User: A histidine in a loop of this Bacillaceae methyltransferase family protein is modelled pairing its backbone with a nanobody. What surrounds it?

Target: MGGHRFKPEKASKLLDPKRYELLQPEKMVREFGIQKEDMVADLGAGNGFFTLPMALYAKKVFAVDIEPKMLELLKERASEQGIENVQLIESDLDHIRLEDDSVDKALAAFVLHEVPNLERTLTEIKRILKPNGTLLIIEWEAVESEMGPPIHERIASDVLAAKAKEHGFTVEMIHPHPSFYVLVAK

Starting nanobody: QVQLQESGGGLVQAGGSLRLSCTASGRTFLIASMGWFRQAPGKDREFVAAISWYDGITDNAGSVKGRFTISRDNAKNTVYLQMNSLKPEDTAVYYCAAGSEYLVRTESEVDYWGQGTQVTVSS

Predicted structure:
């Protein structure tokens, strides 16, 4: 367990090299437009694939995940990189343990296809977002691809866009790659 | 919401080279790919080349394959078209194109157009 201090821009690569190459999280986070005063929620944070890059820009990142072991791994990786502005929140997404109007931006990356009640989750995301807040959704497109869950577990981009609109969001859709989409909801 | 500015066109002798540039500004987050189309006098606008913003995969029209290379500078939000071994039939107005789809190959996939830059290749 020798010297294992890593620079923040390399952390996501070490967590999952194939996912890193496909998603380019530092590039995507830069495009997210996080301001240095932003409070940000990473919904389904896992072991910090997006949390750690976002923490370089945000005032604070709330890393929300239902699995405490994932949050422990995230904590270790944040410490190794000297990242101190991450708060770990053990929570499901049906009842997010954050206050109303508490975040400027929320990221839901590859998590919405796993929630038991998408309608409830979208309601909770709307609740925690400030009135002018932004939700960024990254999800697998409903097509055959090398990575990702079986097609029947995926949410097609047009279906998710419609659901977000039903919850009061205006949406913009981008396909950076045939296998996944980015939905910006405001 | 997105503006595209082209440069680099001009007059060149057959067999010569030119490099076109196109810089995107505004809400560039909406761009997943950029590319080039061209329109010769009396002809329809046709696809030349495209590049994906995220993975750098490119596609070139058959008529320019091996002679034209598209590339991108991420830091400058700029795409380039290096045109080598130019022929008189390459004479056209060249248009920068951008869109939210993985690769802009057809006019229907283009969300934003540049104003066009003239390339003239003389014998």
């Amino acid at each position: 367990m020798g010297g294992h201090r890593f620079k923040p821009e390399k952390a996501s690569k070490l967590l999952d090299p194939k996912r890193y190459e496909l998603l380019q999280p530092e590039k995507m986070v830069r495009e997210f437009g996080i301001q240095k005063e932003d409070m940000v929620a990473d919904l389904g944070a896992g072991n910090g694939f997006f949390t750690l890059p976002m923490a370089l820009y945000a005032k604070k990142v709330f890393a929300v995940d239902i699995e405490p072991k994932m949050l422990e791994l995230l904590k270790e990786r944040a410490s190794e990189q000297g990242i101190e502005n991450v708060q770990l929140i053990e929570s499901d997404l049906d009842h997010i343990r954050l206050e109303d109007d508490s975040v400027d931006k929320a990221l839901a990356a590859f998590v919405l296809h796993e929630v038991p009640n998408l309608e409830r989750t979208l309601t909770e995301i709307k609740r925690i977002l400030k009135p002018n807040g932004t939700l960024l959704i990254i999800e697998w497109e409903a097509v055959e691809s090398e990575m990702g869950p079986p097609i029947h577990e995926r949410i097609a981009s047009d279906v998710l866009a419609a659901k977000a609109k039903e919850h009061g969001f205006t949406v913009e859709m981008i396909h950076p790659h045939p296998s996944f989409y980015v939905l910006v909801a405001k | 919401q997105v503006q595209l500015q082209e440069s680099g066109g001009g007059l060149v002798q057959a067999g010569g080279s030119l490099r076109l540039s196109c810089t995107a500004s505004g809400r560039t987050f909406l761009i997943a790919s950029m590319g080039w189309f061209r329109q010769a006098p009396g002809k329809d606008r046709e696809f030349v080349a495209a590049i994906s913003w995220y993975d750098g995969i490119t596609d070139n029209a058959g008529s320019v394959k091996g002679r034209f290379t598209i590339s991108r500078d991420n830091a400058k939000n700029t795409v380039y078209l290096q045109m080598n071994s130019l022929k008189p039939e390459d004479t056209a107005v060249y248009y920068c194109a951008a869109g939210s789809e993985y690769l802009v190959r057809t006019e229907s996939e283009v969300d934003y157009w540049g104003q066009g830059t003239q390339v003239t290749v003389s014998s």

Advisor: That is target H175, hydrogen-bonded to binder S100 and Y102 in CDR3. Nearby, binder Y54 lies against target K27, M28 and P176, while CDR1 reaches the strand carrying target E172. Numbering is sequential along each chain, not an antibody scheme. All structures and binding effects here are computed, not measured.

User: Does the D55G variant still hold onto the target as well as before?

Advisor: No, it is predicted to hold far less well. Binder D55 in CDR2 only grazes target Q24 and H177, yet with glycine the nanobody cannot be placed reliably. Such light contacts explain little; glycine may make the loop too flexible. The starting design remains the current lead.

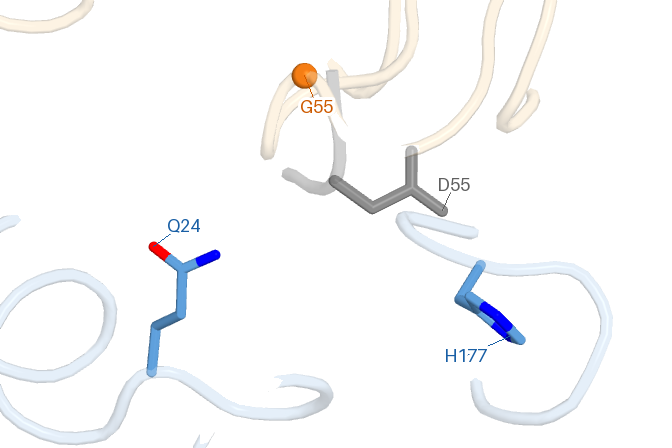
D55G beside target Q24 and H177, with the old side chain gray, the new residue orange and target residues blue. Only one of the repeated predictions is pictured each time, with dashes for its possible hydrogen bonds; only those that persist from model to model count as bonds in the text.

User: Is binding lost with Y102V?

Advisor: Yes, predicted binding declines sharply. Besides its backbone bond, binder Y102 rests against target H177 and P178. The valine design has no dependable pose, suggesting that a short, branched side chain cannot replace the ring there.

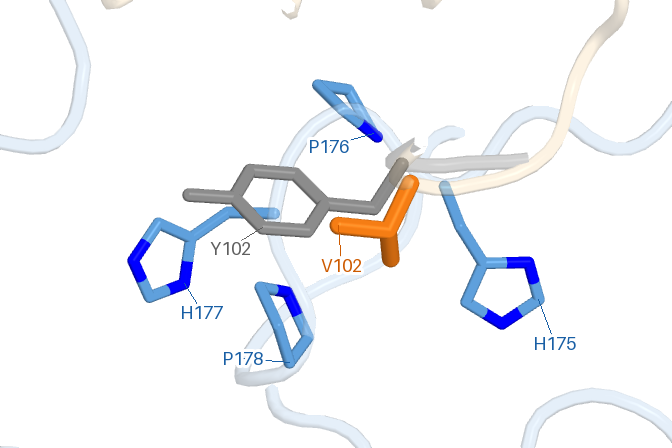
Y102V laid onto the earlier design's pose, with target H175, P176, H177 and P178.

User: Which way does binding move with R27V plus W53F?

Advisor: Steeply downward, in the prediction. Binder R27 in CDR1 forms a salt bridge with target E172, and binder W53 in CDR2 brushes target K27. No convincing arrangement emerges after the mutations. Valine cannot make that bridge, but either change could be responsible.

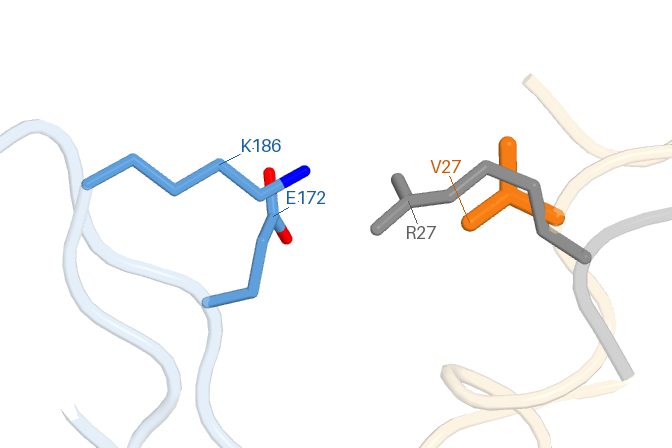
R27V with target E172 and K186.

User: With Y54R and S100Y, does the nanobody hold on as well?

Advisor: No, its modelled hold is much weaker. Binder Y54 in CDR2 normally covers target K27, M28 and P176, while the small binder S100 pairs with target H175. The new contacts are uncertain. Arginine may suit that largely nonpolar contact poorly, or tyrosine may crowd CDR3.

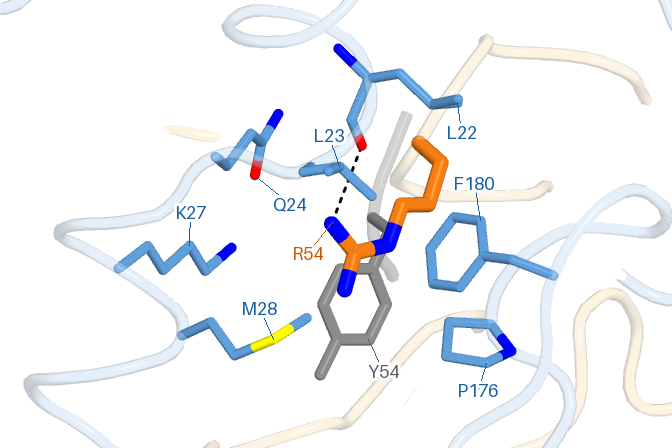
Y54R among target residues including Q24, K27, M28 and P176.

User: Does L30M cost any binding?

Advisor: No, predicted binding is preserved. Binder L30 in CDR1 leans on target E172; methionine keeps that contact and also reaches target I174. The extra reach brings no clear benefit, so the current lead keeps leucine.

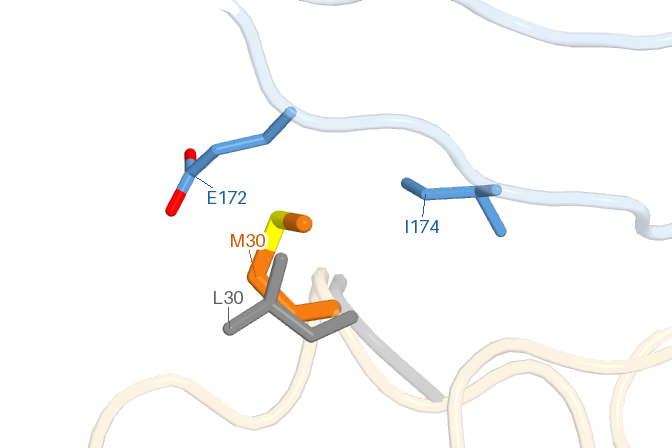
L30M with target E172 and I174.

User: For I57V with E101Q, what is the direction of any change?

Advisor: Upward: predicted binding improves, and this design becomes the current lead. Binder position 57 in CDR2 makes no lasting target contact with either residue, and position 101 in CDR3 only skims target H175 before and after. These contacts do not explain the gain, and neither mutation can be credited alone.

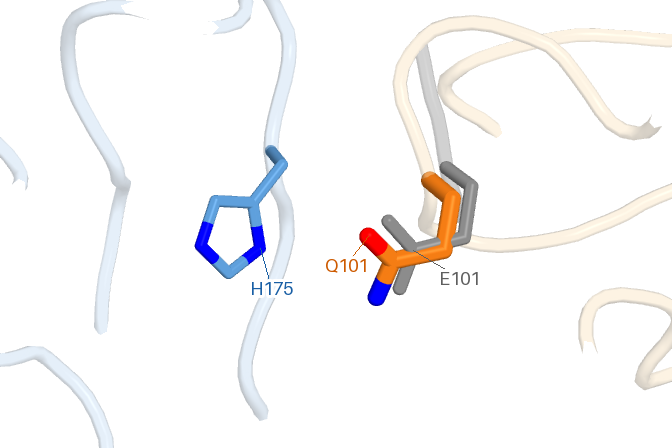
E101Q beside target H175.

User: Does the design with Y54S and Y102L keep its grip?

Advisor: No, it is expected to grip far less well. In the current lead, binder Y54 hydrogen-bonds to the backbone of target L23 and nestles among Q24, K27, M28, P176 and F180; binder Y102 covers target H177 and P178. The variant has no trustworthy placement, plausibly because smaller side chains leave those surfaces bare.

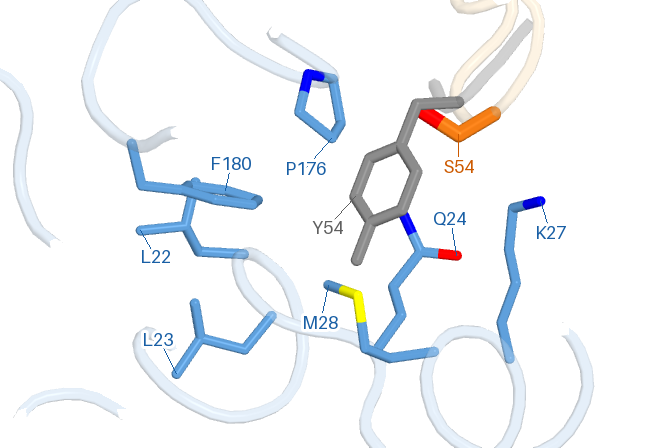
Y54S laid onto the earlier design's pose, with target residues including L23, K27, M28 and P176.

User: Is binding lost with F29L and S52N?

Advisor: No, a gain is predicted, and both mutations join the current lead. In CDR1, binder F29 contacts target I174, whereas leucine settles against target E31 and V184. In CDR2, asparagine turns a faint touch on target P176 into a hydrogen bond to its backbone.

Binder T28 also gains a hydrogen bond to target E31, and binder S100 meets target I174, while binder Y54 loses its bond to target L23 and contact with F180. A better CDR1 fit, the asparagine bond, or both may account for the gain.

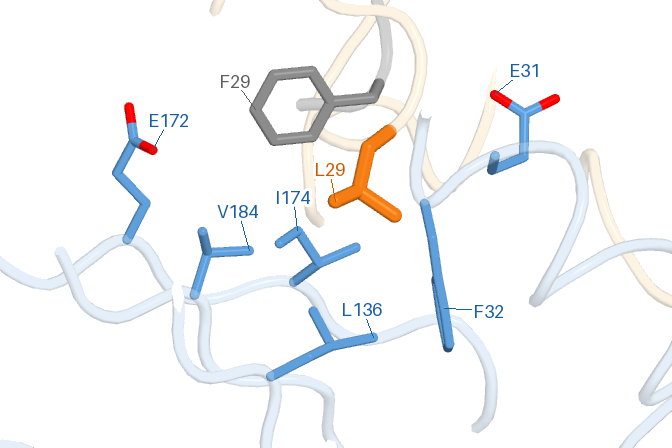
F29L with target residues including E31, L136, I174 and V184.

User: Does D55N shift binding in either direction?

Advisor: No real shift is predicted, and the current lead keeps aspartate. Asparagine still grazes target H177, though no longer Q24. Hydrogen bonds from binder Y54 to target Q24 and binder S100 to target M173 disappear without evident cost. The negative charge seems dispensable, so glycine probably fares badly for another reason.

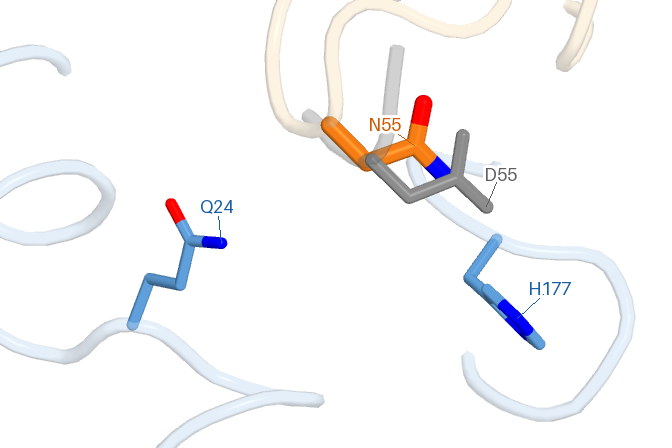
D55N with target Q24 and H177.

User: Does the L29Y and Y102R design hold on as well as the current lead?

Advisor: No, computed binding is far weaker. Binder L29 fits against target E31 and V184, and binder Y102 against target H177 and P178, but the variant finds no reliable pose. Tyrosine may be too bulky at the first site, or arginine a poor substitute for the ring at the second.

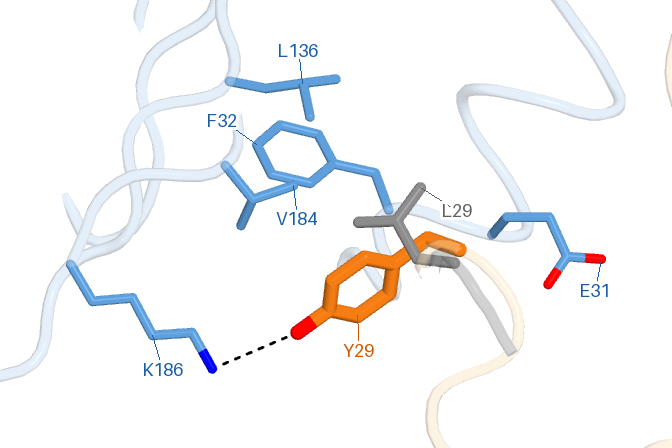
L29Y with target residues including E31, L136 and V184.

User: Is binding lost with R27A and Y102N?

Advisor: Yes, predicted binding falls heavily. Alanine gives up the salt bridge to target E172. Asparagine retains the backbone bond to target H175 and contact with P178, but loses H177. Binder N74 gains a hydrogen bond to target R30, while those to target Q24 and M173 vanish. Backbone pairing alone appears insufficient, though the mutations' effects cannot be separated.

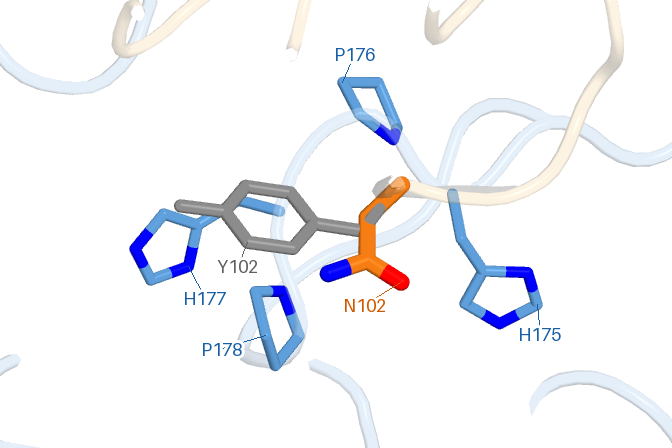
Y102N with target H175, P176, H177 and P178.

User: Which direction does binding take with D55E and S100G?

Advisor: Downward: modelled binding deteriorates. The longer glutamate lies against target H177 and hydrogen-bonds to it. Glycine keeps the backbone pairing with target H175 but loses serine's bond to the M173 backbone and its contact with I174. That loss may outweigh the new bond, or glutamate may carry its own cost.

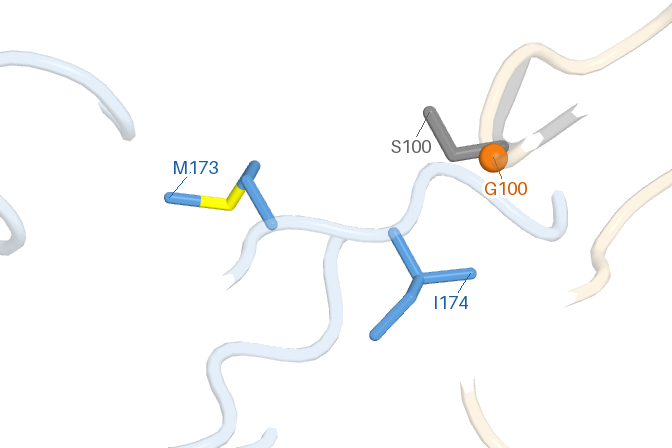
S100G with target M173 and I174.

User: Does the W53L variant hold on as well as before?

Advisor: Yes, and it is predicted to hold even better, becoming the current lead. Binder W53 now presses on target K27, whereas leucine hardly reaches it. Binder L30 also loses contact with target I174, and binder Y54 its backbone bond to target Q24. These losses do not explain the improvement.

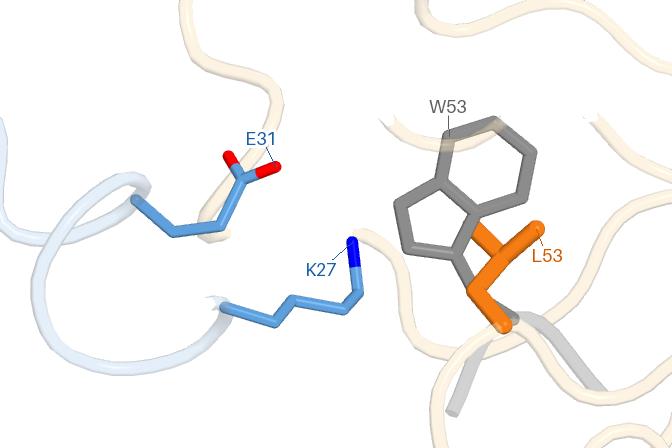
W53L with target K27 and E31.

User: Do D55N and S100N together cost binding?

Advisor: No, computed binding is about the same, and neither is carried forward. Binder position 55 still just brushes target H177. Binder N100 keeps the pairing with target H175, adds a bond to the M173 backbone and contacts I174, while binder Y102 loses target P176. Added contacts need not mean a net gain.

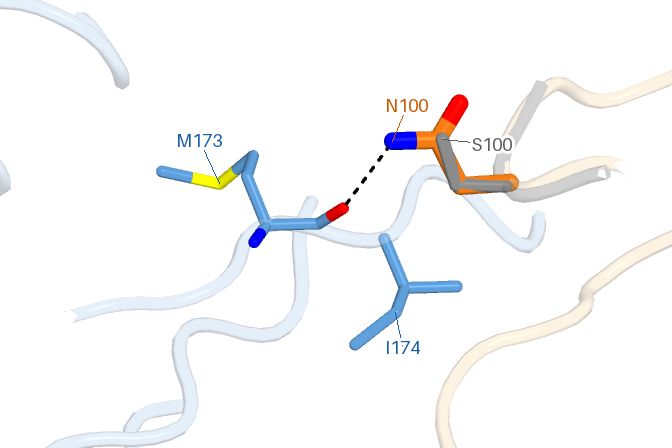
S100N with target M173 and I174.

User: For L30R with Q101K, which way does binding go?

Advisor: Sharply downward, by prediction. The binder's new arginine keeps leucine's contact with target E172 and adds a salt bridge, but sits near the positive target K186. Binder K101, like glutamine, only skims target H175. Charge repulsion or the cost of shedding water may outweigh the bridge, though neither mutation is isolated.

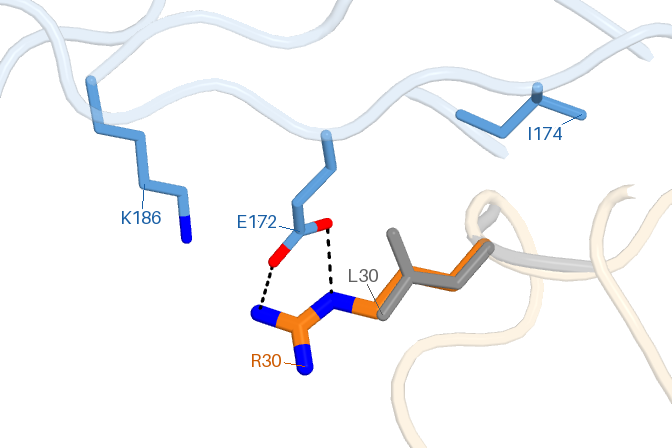
L30R with target E172, I174 and K186.

User: Which design comes out best overall?

Advisor: The one carrying F29L, S52N, W53L, I57V and E101Q. It is predicted to bind far better than the start, with a confidently modelled interface.

Its sequence: QVQLQESGGGLVQAGGSLRLSCTASGRTLLIASMGWFRQAPGKDREFVAAINLYDGVTDNAGSVKGRFTISRDNAKNTVYLQMNSLKPEDTAVYYCAAGSQYLVRTESEVDYWGQGTQVTVSS

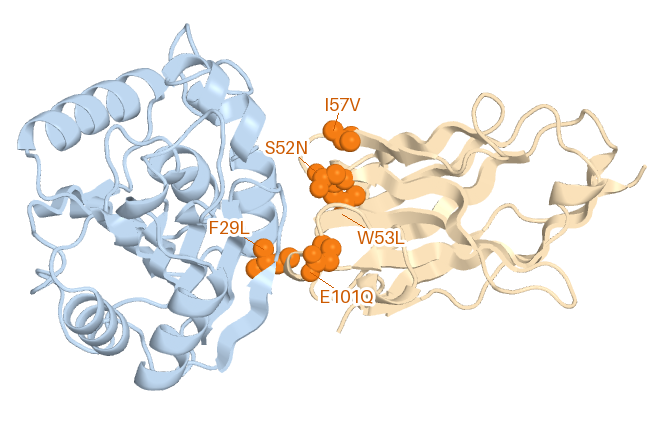
The whole final complex, with the target pale blue, the binder pale orange and side chains that differ from the start as orange spheres.

User: What does this target want from a binder?

Advisor: The predictions favor backbone pairing with target H175 through binder positions 100 and 102, with serine or asparagine at 100 and tyrosine at 102 covering target P176 to P178. In CDR2, they favor Y54 against the target helix at K27 and M28, N52 bonding to the target P176 backbone, and leucine over tryptophan at 53. In CDR1, they favor R27 bridging to target E172, T28 bonding to target E31, L29 against target L136 and V184, and leucine or methionine at 30.

They argue against glycine at binder 55 and valine at 102. Less certainly, because the mutations come in pairs, they disfavor removing binder R27 or Y54, glycine or tyrosine at 100, tyrosine at 29, and positive charge at 30 and 101. Support for binder L29, N52, V57 and Q101 likewise rests on pairs.